A binder for this site on the DUF86 domain-containing protein from the Terrabacteria group faced a problem of mixed chemistry. The largely helical surface placed methionines and aliphatic side chains among amides, arginines and aspartates, so covering its nonpolar parts also meant approaching groups that are costly to remove from water. All structures and binding effects described here were predicted by computation, and none was measured.

The target sequence was: MSKIDDLTRLKHIRDASERIIQFTEGRSRSDLDTDEMLALALVRLVEIIGEAANHISPDCQGNYSNIPWRQMIGMRNRLVHAYFDVDLDILWVVVSRNIPTVLGQITTVLAMLENQ

The starting design, a 70-residue minibinder, was: SRVSLEDKIALLEFAYAVLKYEVKAAGFPSERTERMLERIEELLEQGNVRAALELMEELFDELDAYRARQ

Co-folded model of the target and the binder:
């Protein structure tokens, strides 16, 4: 199985997470009410993260079980079906609170795998 | 709708998993925070997404205050 495939998917998660942080920098929850492009971009970036997580090998997921892989994948399944019906309060918590933590976790995993 | 509620729960389950990790990683020492986490889980099981979100936000605020003093 390809360690390189897992590294690629982890880098996708990192890159999407970094864009979420960049797009939310200096913003507040109320910006989601007035900036439809921002809200849609954030939804798409969260979907990308879940999609990438879905393609990471079971072995990699098992080795780094402090990352909530199942829940990340579950987000992607829901966003595909309810793209324009996202609860903006919940979206804001995900992008402003959770994603920075996930980015730190993913960055640590990338550092560990690239030192192998 | 039922699909909409399930979508909200899925996002909040992700948020809960990350919050639980953060509380553990920070060593945030409180029977209170453990009870808050248990209550959030109960609210999610009940489908009470508004109350779950409000309690999560309270716990995030407490975590932020704790970290600011480290």
């Amino acid at each position: 199985m390809s360690k390189i495939d897992d590294l690629t998917r982890l880098k996708h998660i990192r890159d999407a997470s970094e864009r979420i942080i960049q797009f939310t920098e200096g913003r507040s929850r109320s910006d989601l009410d007035t900036d439809e492009m921002l809200a849609l971009a954030l939804v798409r970036l969260v979907e990308i993260i879940g999609e990438a997580a879905n393609h990471i090998s079971p072995d990699c997921q098992g080795n780094y079980s402090n990352i909530p892989w199942r829940q990340m994948i579950g987000m992607r399944n829901r966003l595909v079906h309810a793209y324009f019906d996202v609860d903006l309060d919940i979206l804001w918590v995900v992008v402003s609170r959770n994603i920075p933590t996930v980015l730190g976790q993913i960055t640590t995993v990338l550092a560990m795998l690239e030192n192998q | 709708s039922r699909v909409s509620l399930e979508d909200k729960i899925a996002l909040l389950e992700f948020a809960y998993a990350v919050l639980k990790y953060e509380v553990k990683a920070a060593g945030f020492p409180s029977e209170r925070t453990e009870r808050m986490l248990e209550r959030i889980e109960e609210l999610l099981e009940q489908g009470n997404v508004r109350a779950a979100l409000e309690l999560m936000e309270e716990l995030f605020d407490e975590l932020d205050a704790y970290r600011a003093r480290q």

The binder met the target through its first and third helices. A script chose the mutations, and each variant was made from, and compared with, the best design up to that point, termed the template.

Swapping in Y21->D, on helix 1, gave a much weaker predicted binder. The tyrosine had rested against target N66, T101 and Q105, whereas the short aspartate only grazed N66 and Q105. Distant contacts shifted too, including loss of the salt bridge from binder E6 to target R78. Reduced coverage, the new negative charge or both may have been responsible.

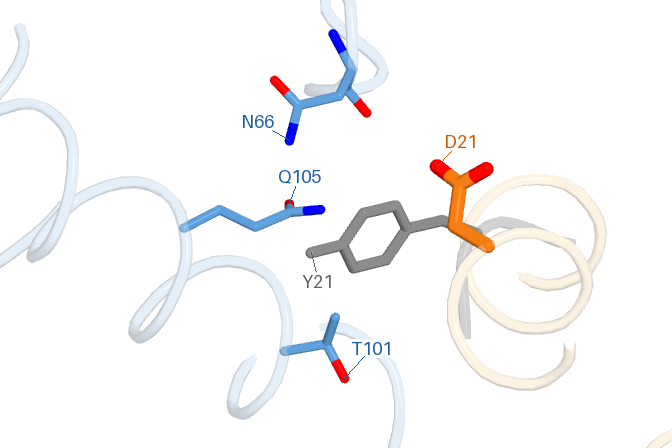
Binder Y21->D beside target N66, T101 and Q105, with the old side chain in gray, the new one in orange and target residues in blue. These views use one predicted model apiece and draw its polar contacts as dashes; the text goes by what most predictions agree on, which may be fewer bonds.

Predicted affinity was severely compromised by F14->D. In the middle of helix 1, the phenylalanine had occupied a largely nonpolar pocket formed by target P68, Q71, M72, M75, V94, N98, I99 and V102. With aspartate there, the binder could not be placed reliably, plausibly because a small charged group could neither fill the pocket nor tolerate burial in it.

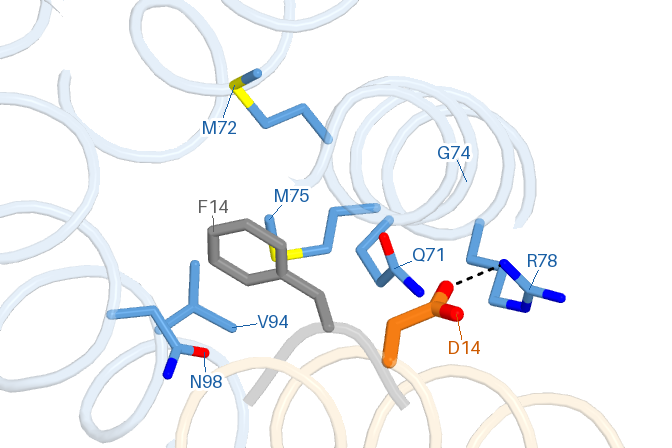
Binder F14->D with target Q71, M72, M75, V94 and N98.

The A15->T change was roughly neutral for modelled binding, and the template was kept. This helix 1 alanine had made only glancing contact with target V93 and N98. Threonine lay against N98 and hydrogen-bonded to it, but the bond perhaps repaid no more than the cost of desolvating the hydroxyl.

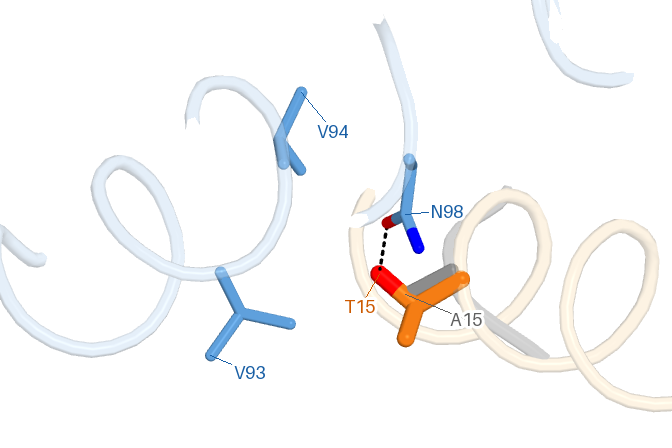
Binder A15->T near target V93, V94 and N98.

Once V18->S was introduced into helix 1, the binder was predicted to become far weaker. Serine still touched target N98 and T101, as valine had, while polar contacts elsewhere were both gained and lost. Keeping the same neighbours was therefore insufficient, and the result suggested that valine's nonpolar bulk mattered even beside polar residues.

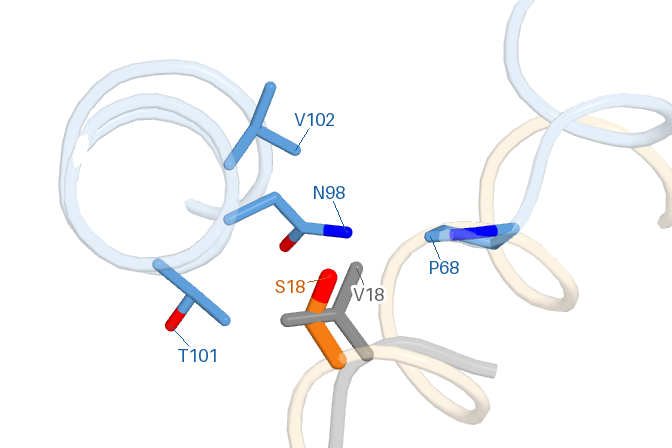
Binder V18->S among target P68, N98, T101 and V102.

Introducing V18->L sharply decreased the computed affinity. Leucine retained target N98 and reached P68 and V102, but gave up T101, and binder F14 lost its contact with target I99. The longer side chain may have disturbed the seating of the helix. Together with the serine result, this implied a need for valine's compact shape as well as its hydrophobicity.

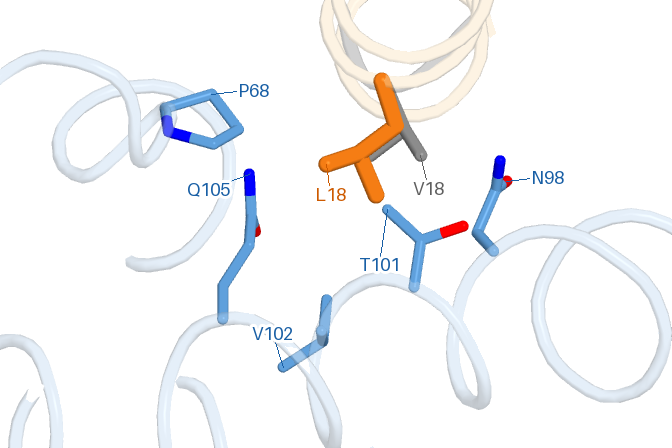
Binder V18->L with target P68, N98, T101, V102 and Q105.

The predicted effect of K8->E was to reduce target engagement relative to the template. Early in helix 1, the lysine had lain against target D87 and I90 and formed a salt bridge with D87. Glutamate kept both neighbours but brought a negative charge close to that aspartate, probably turning an attraction into a repulsion.

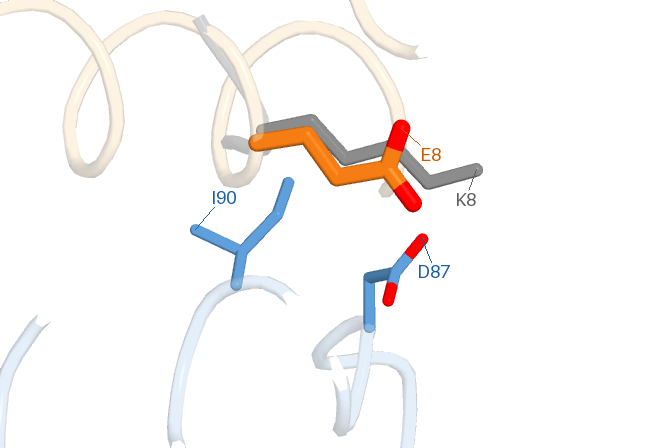
Binder K8->E beside target D87 and I90.

With Y21->I swapped in, the binder ended up weaker in the prediction. Isoleucine kept contact with target Q105 and gained P68, but lost N66 and T101. The penalty was smaller than for aspartate, suggesting that this polar patch accepted a hydrocarbon more readily than a negative charge, although neither matched tyrosine.

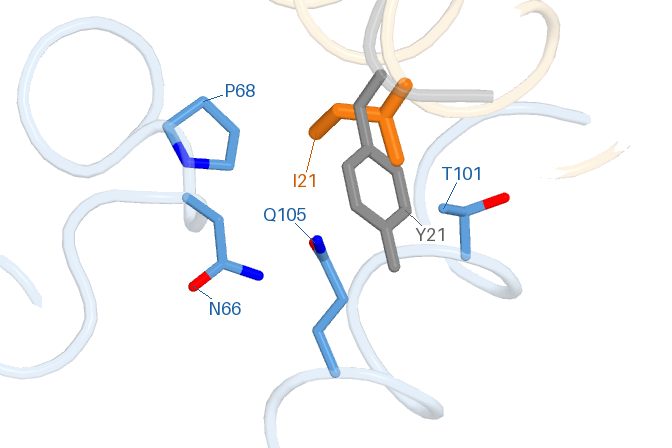
Binder Y21->I near target N66, P68, T101 and Q105.

For A17->G, the expected affinity was heavily compromised. The alanine methyl group had sat against target P68 and Q71, and without it no dependable bound arrangement emerged. Glycine both removes that small contact and makes a helix more flexible, so either effect could have unsettled helix 1.

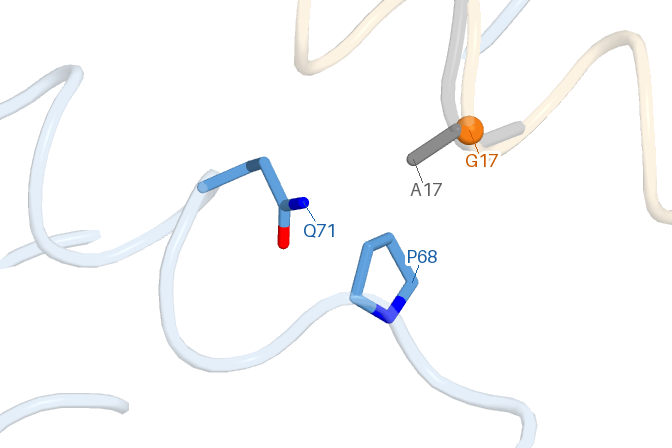
Binder A17->G beside target P68 and Q71.

The A15->K mutation greatly hurt predicted binding. Where alanine had just brushed target V93 and N98, lysine left the binder's position uncertain, so its contacts could not be assigned. Since threonine had been tolerated, the likely difficulty was lysine's length, or its positive charge in the vicinity of target R97.

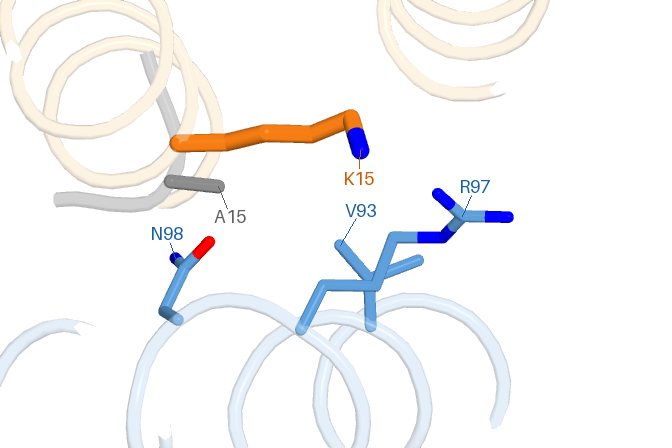
Binder A15->K with target V93, R97 and N98.

Once L11->S was in place, modelled binding became much weaker. This helix 1 leucine had nestled against target M75 and I90, while serine only skimmed those residues, R78 and L79. Binder F14 also lost touch with target I99. A small polar side chain presumably left this hydrophobic patch poorly covered.

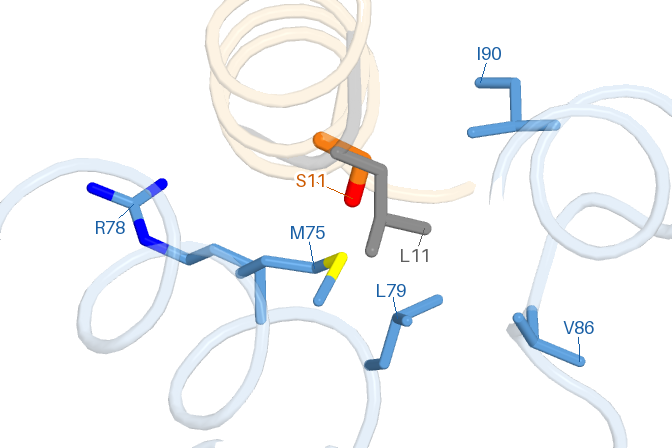
Binder L11->S among target M75, R78, L79, V86 and I90.

Introducing F60->Y into helix 3 increased the predicted affinity. The aromatic ring stayed against target R97, and the added hydroxyl formed a hydrogen bond to target N98. The benefit probably arose because a ring already in position could supply a polar partner without sacrificing its existing contact. This variant became the template.

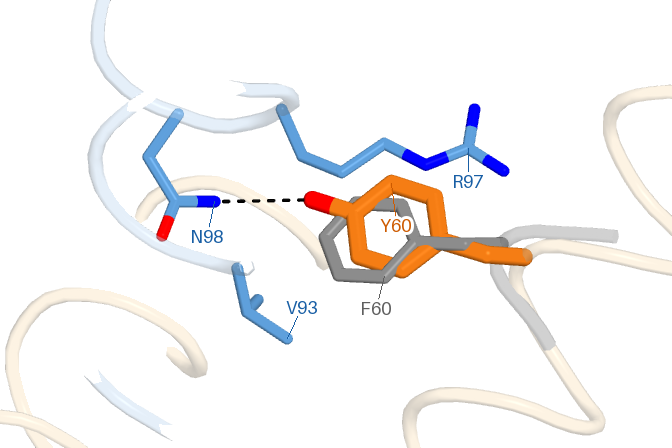
Binder F60->Y near target V93, R97 and N98.

Relative to the new template, F14->Y greatly reduced computed target engagement. Tyrosine preserved the phenylalanine's contacts except that with target I99, a modest change that did not by itself explain so large a loss. A plausible cause was burial of the hydroxyl in a mostly nonpolar pocket where it gained no hydrogen bond, in contrast to the same substitution at binder position 60.

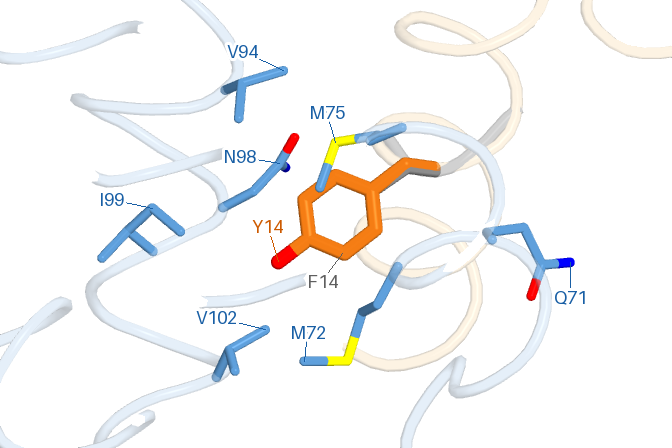
Binder F14->Y among target M72, M75, V94, N98, I99 and V102.

Swapping in D7->R, near the start of helix 1, produced a stronger predicted binder. In the template, the aspartate had simply leaned on target R78. Arginine kept that contact, hydrogen-bonded to the backbones of target R78 and D85, and formed a salt bridge with D85, while binder E6 settled against R78. Its length and multiple hydrogen-bond donors appeared well suited to the target's acidic loop. The mutation was carried forward with F60->Y as the new template.

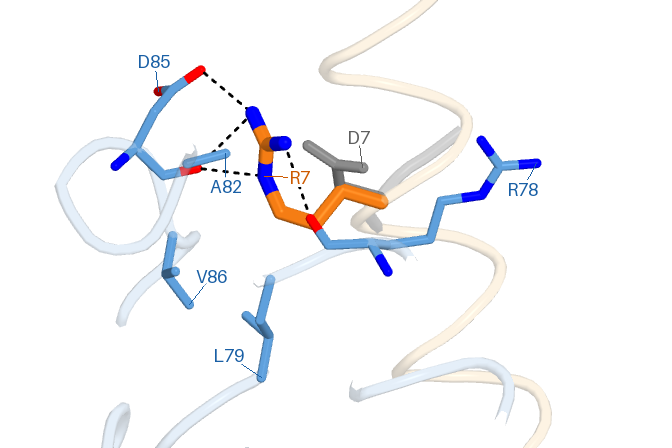
Binder D7->R with target R78, L79, A82, D85 and V86.

Affinity was predicted to be compromised by L11->A. Alanine made only marginal contact with target M75, I90 and V94, where leucine had rested firmly on the first two. Neighbouring contacts rearranged, with binder R7 reaching target H81 but losing its hydrogen bond to the D85 backbone. As with serine, the side chain seemed too short to cover the patch.

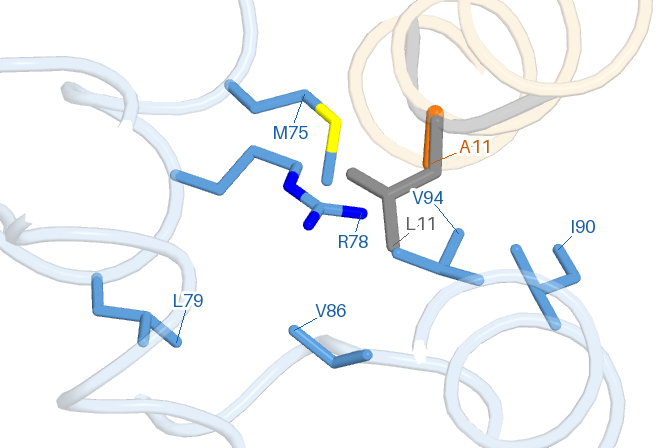
Binder L11->A near target M75, L79, V86, I90 and V94.

The L11->M change was essentially neutral for computed binding and was not retained. Methionine maintained the contacts with target M75 and I90 and extended to V86 and L91, although binder L53 lost contact with target V93. Set beside serine and alanine, it suggested that the position needed a sizeable nonpolar side chain, with some freedom of shape.

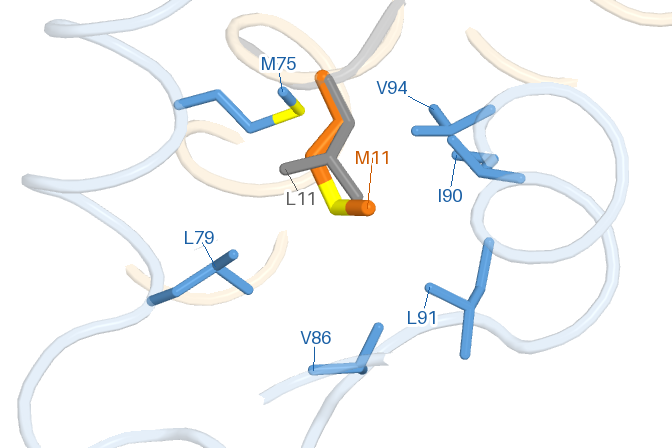
Binder L11->M among target M75, V86, I90 and L91.

Once K8->L was introduced, the binder was expected to hold the target far less tightly. In this template the lysine touched target D87 and I90 without a salt bridge, and leucine kept both and added V86. However, binder E6 lost its interactions with target R78, and binder R7 its hydrogen bond to the D85 backbone. Both glutamate and leucine removed a positive charge near the acidic loop, which may have mattered even without a direct ion pair.

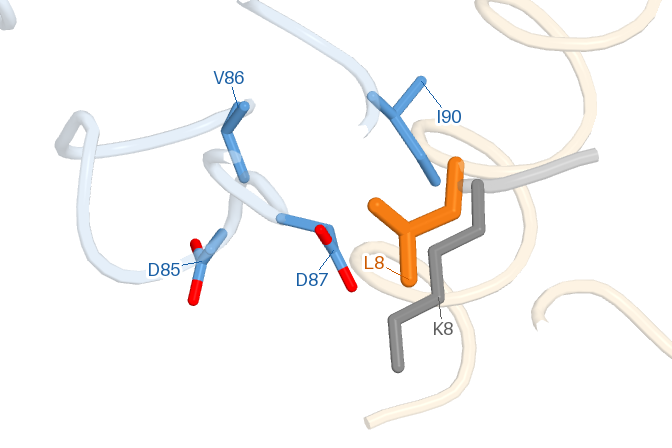
Binder K8->L beside target D85, V86, D87 and I90.

Introducing Y21->N left the predicted affinity about unchanged, and the template stood. Asparagine exchanged the tyrosine's contacts with target N66, T101 and Q105 for a hydrogen bond to Q105. A large ring was thus apparently dispensable. Although aspartate and isoleucine had been tried on an earlier template, the series pointed to a preference for an uncharged side chain bearing a polar group.

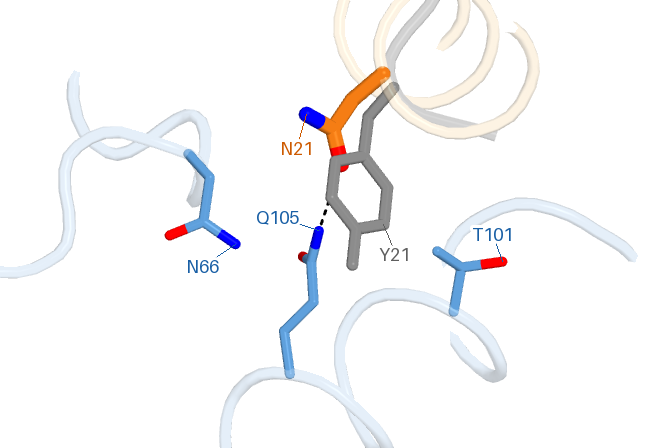
Binder Y21->N with target N66, T101 and Q105.

The best design overall carried D7->R/F60->Y, had a confidently modelled interface, and was predicted to bind far better than the starting design.

Its sequence was: SRVSLERKIALLEFAYAVLKYEVKAAGFPSERTERMLERIEELLEQGNVRAALELMEELYDELDAYRARQ

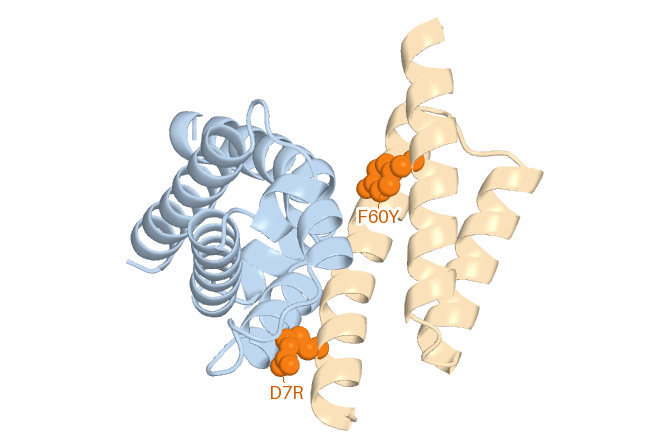
The whole final complex, with the target in pale blue, the binder in pale orange and the side chains introduced by D7->R/F60->Y as orange spheres.

Taken together, the predictions favored a closely fitted nonpolar face on binder helix 1. Its centre was phenylalanine at position 14, in the pocket around target M72, M75 and V94. Leucine or methionine at 11 covered target M75 and I90, alanine at 17 met P68 and Q71, and valine at 18 lay against N98 and T101. Around this core, the preferred binder residues were arginine at 7 and lysine at 8, facing the loop bearing target D85 and D87, and tyrosine at 60, spanning target R97 and N98. Binder position 21 accepted tyrosine or asparagine, and position 15 a small residue such as alanine or threonine.

The same predictions argued against putting a charge or hydroxyl at binder position 14, shortening 11 or 17, making 18 longer or smaller and polar, or placing a long cationic side chain at 15. They also disfavored removing the positive charge at 8 and using an acidic or purely aliphatic residue at 21. Additional contacts alone did not ensure better predicted binding, which came where a side chain kept its existing contact and also reached a complementary polar partner on the target.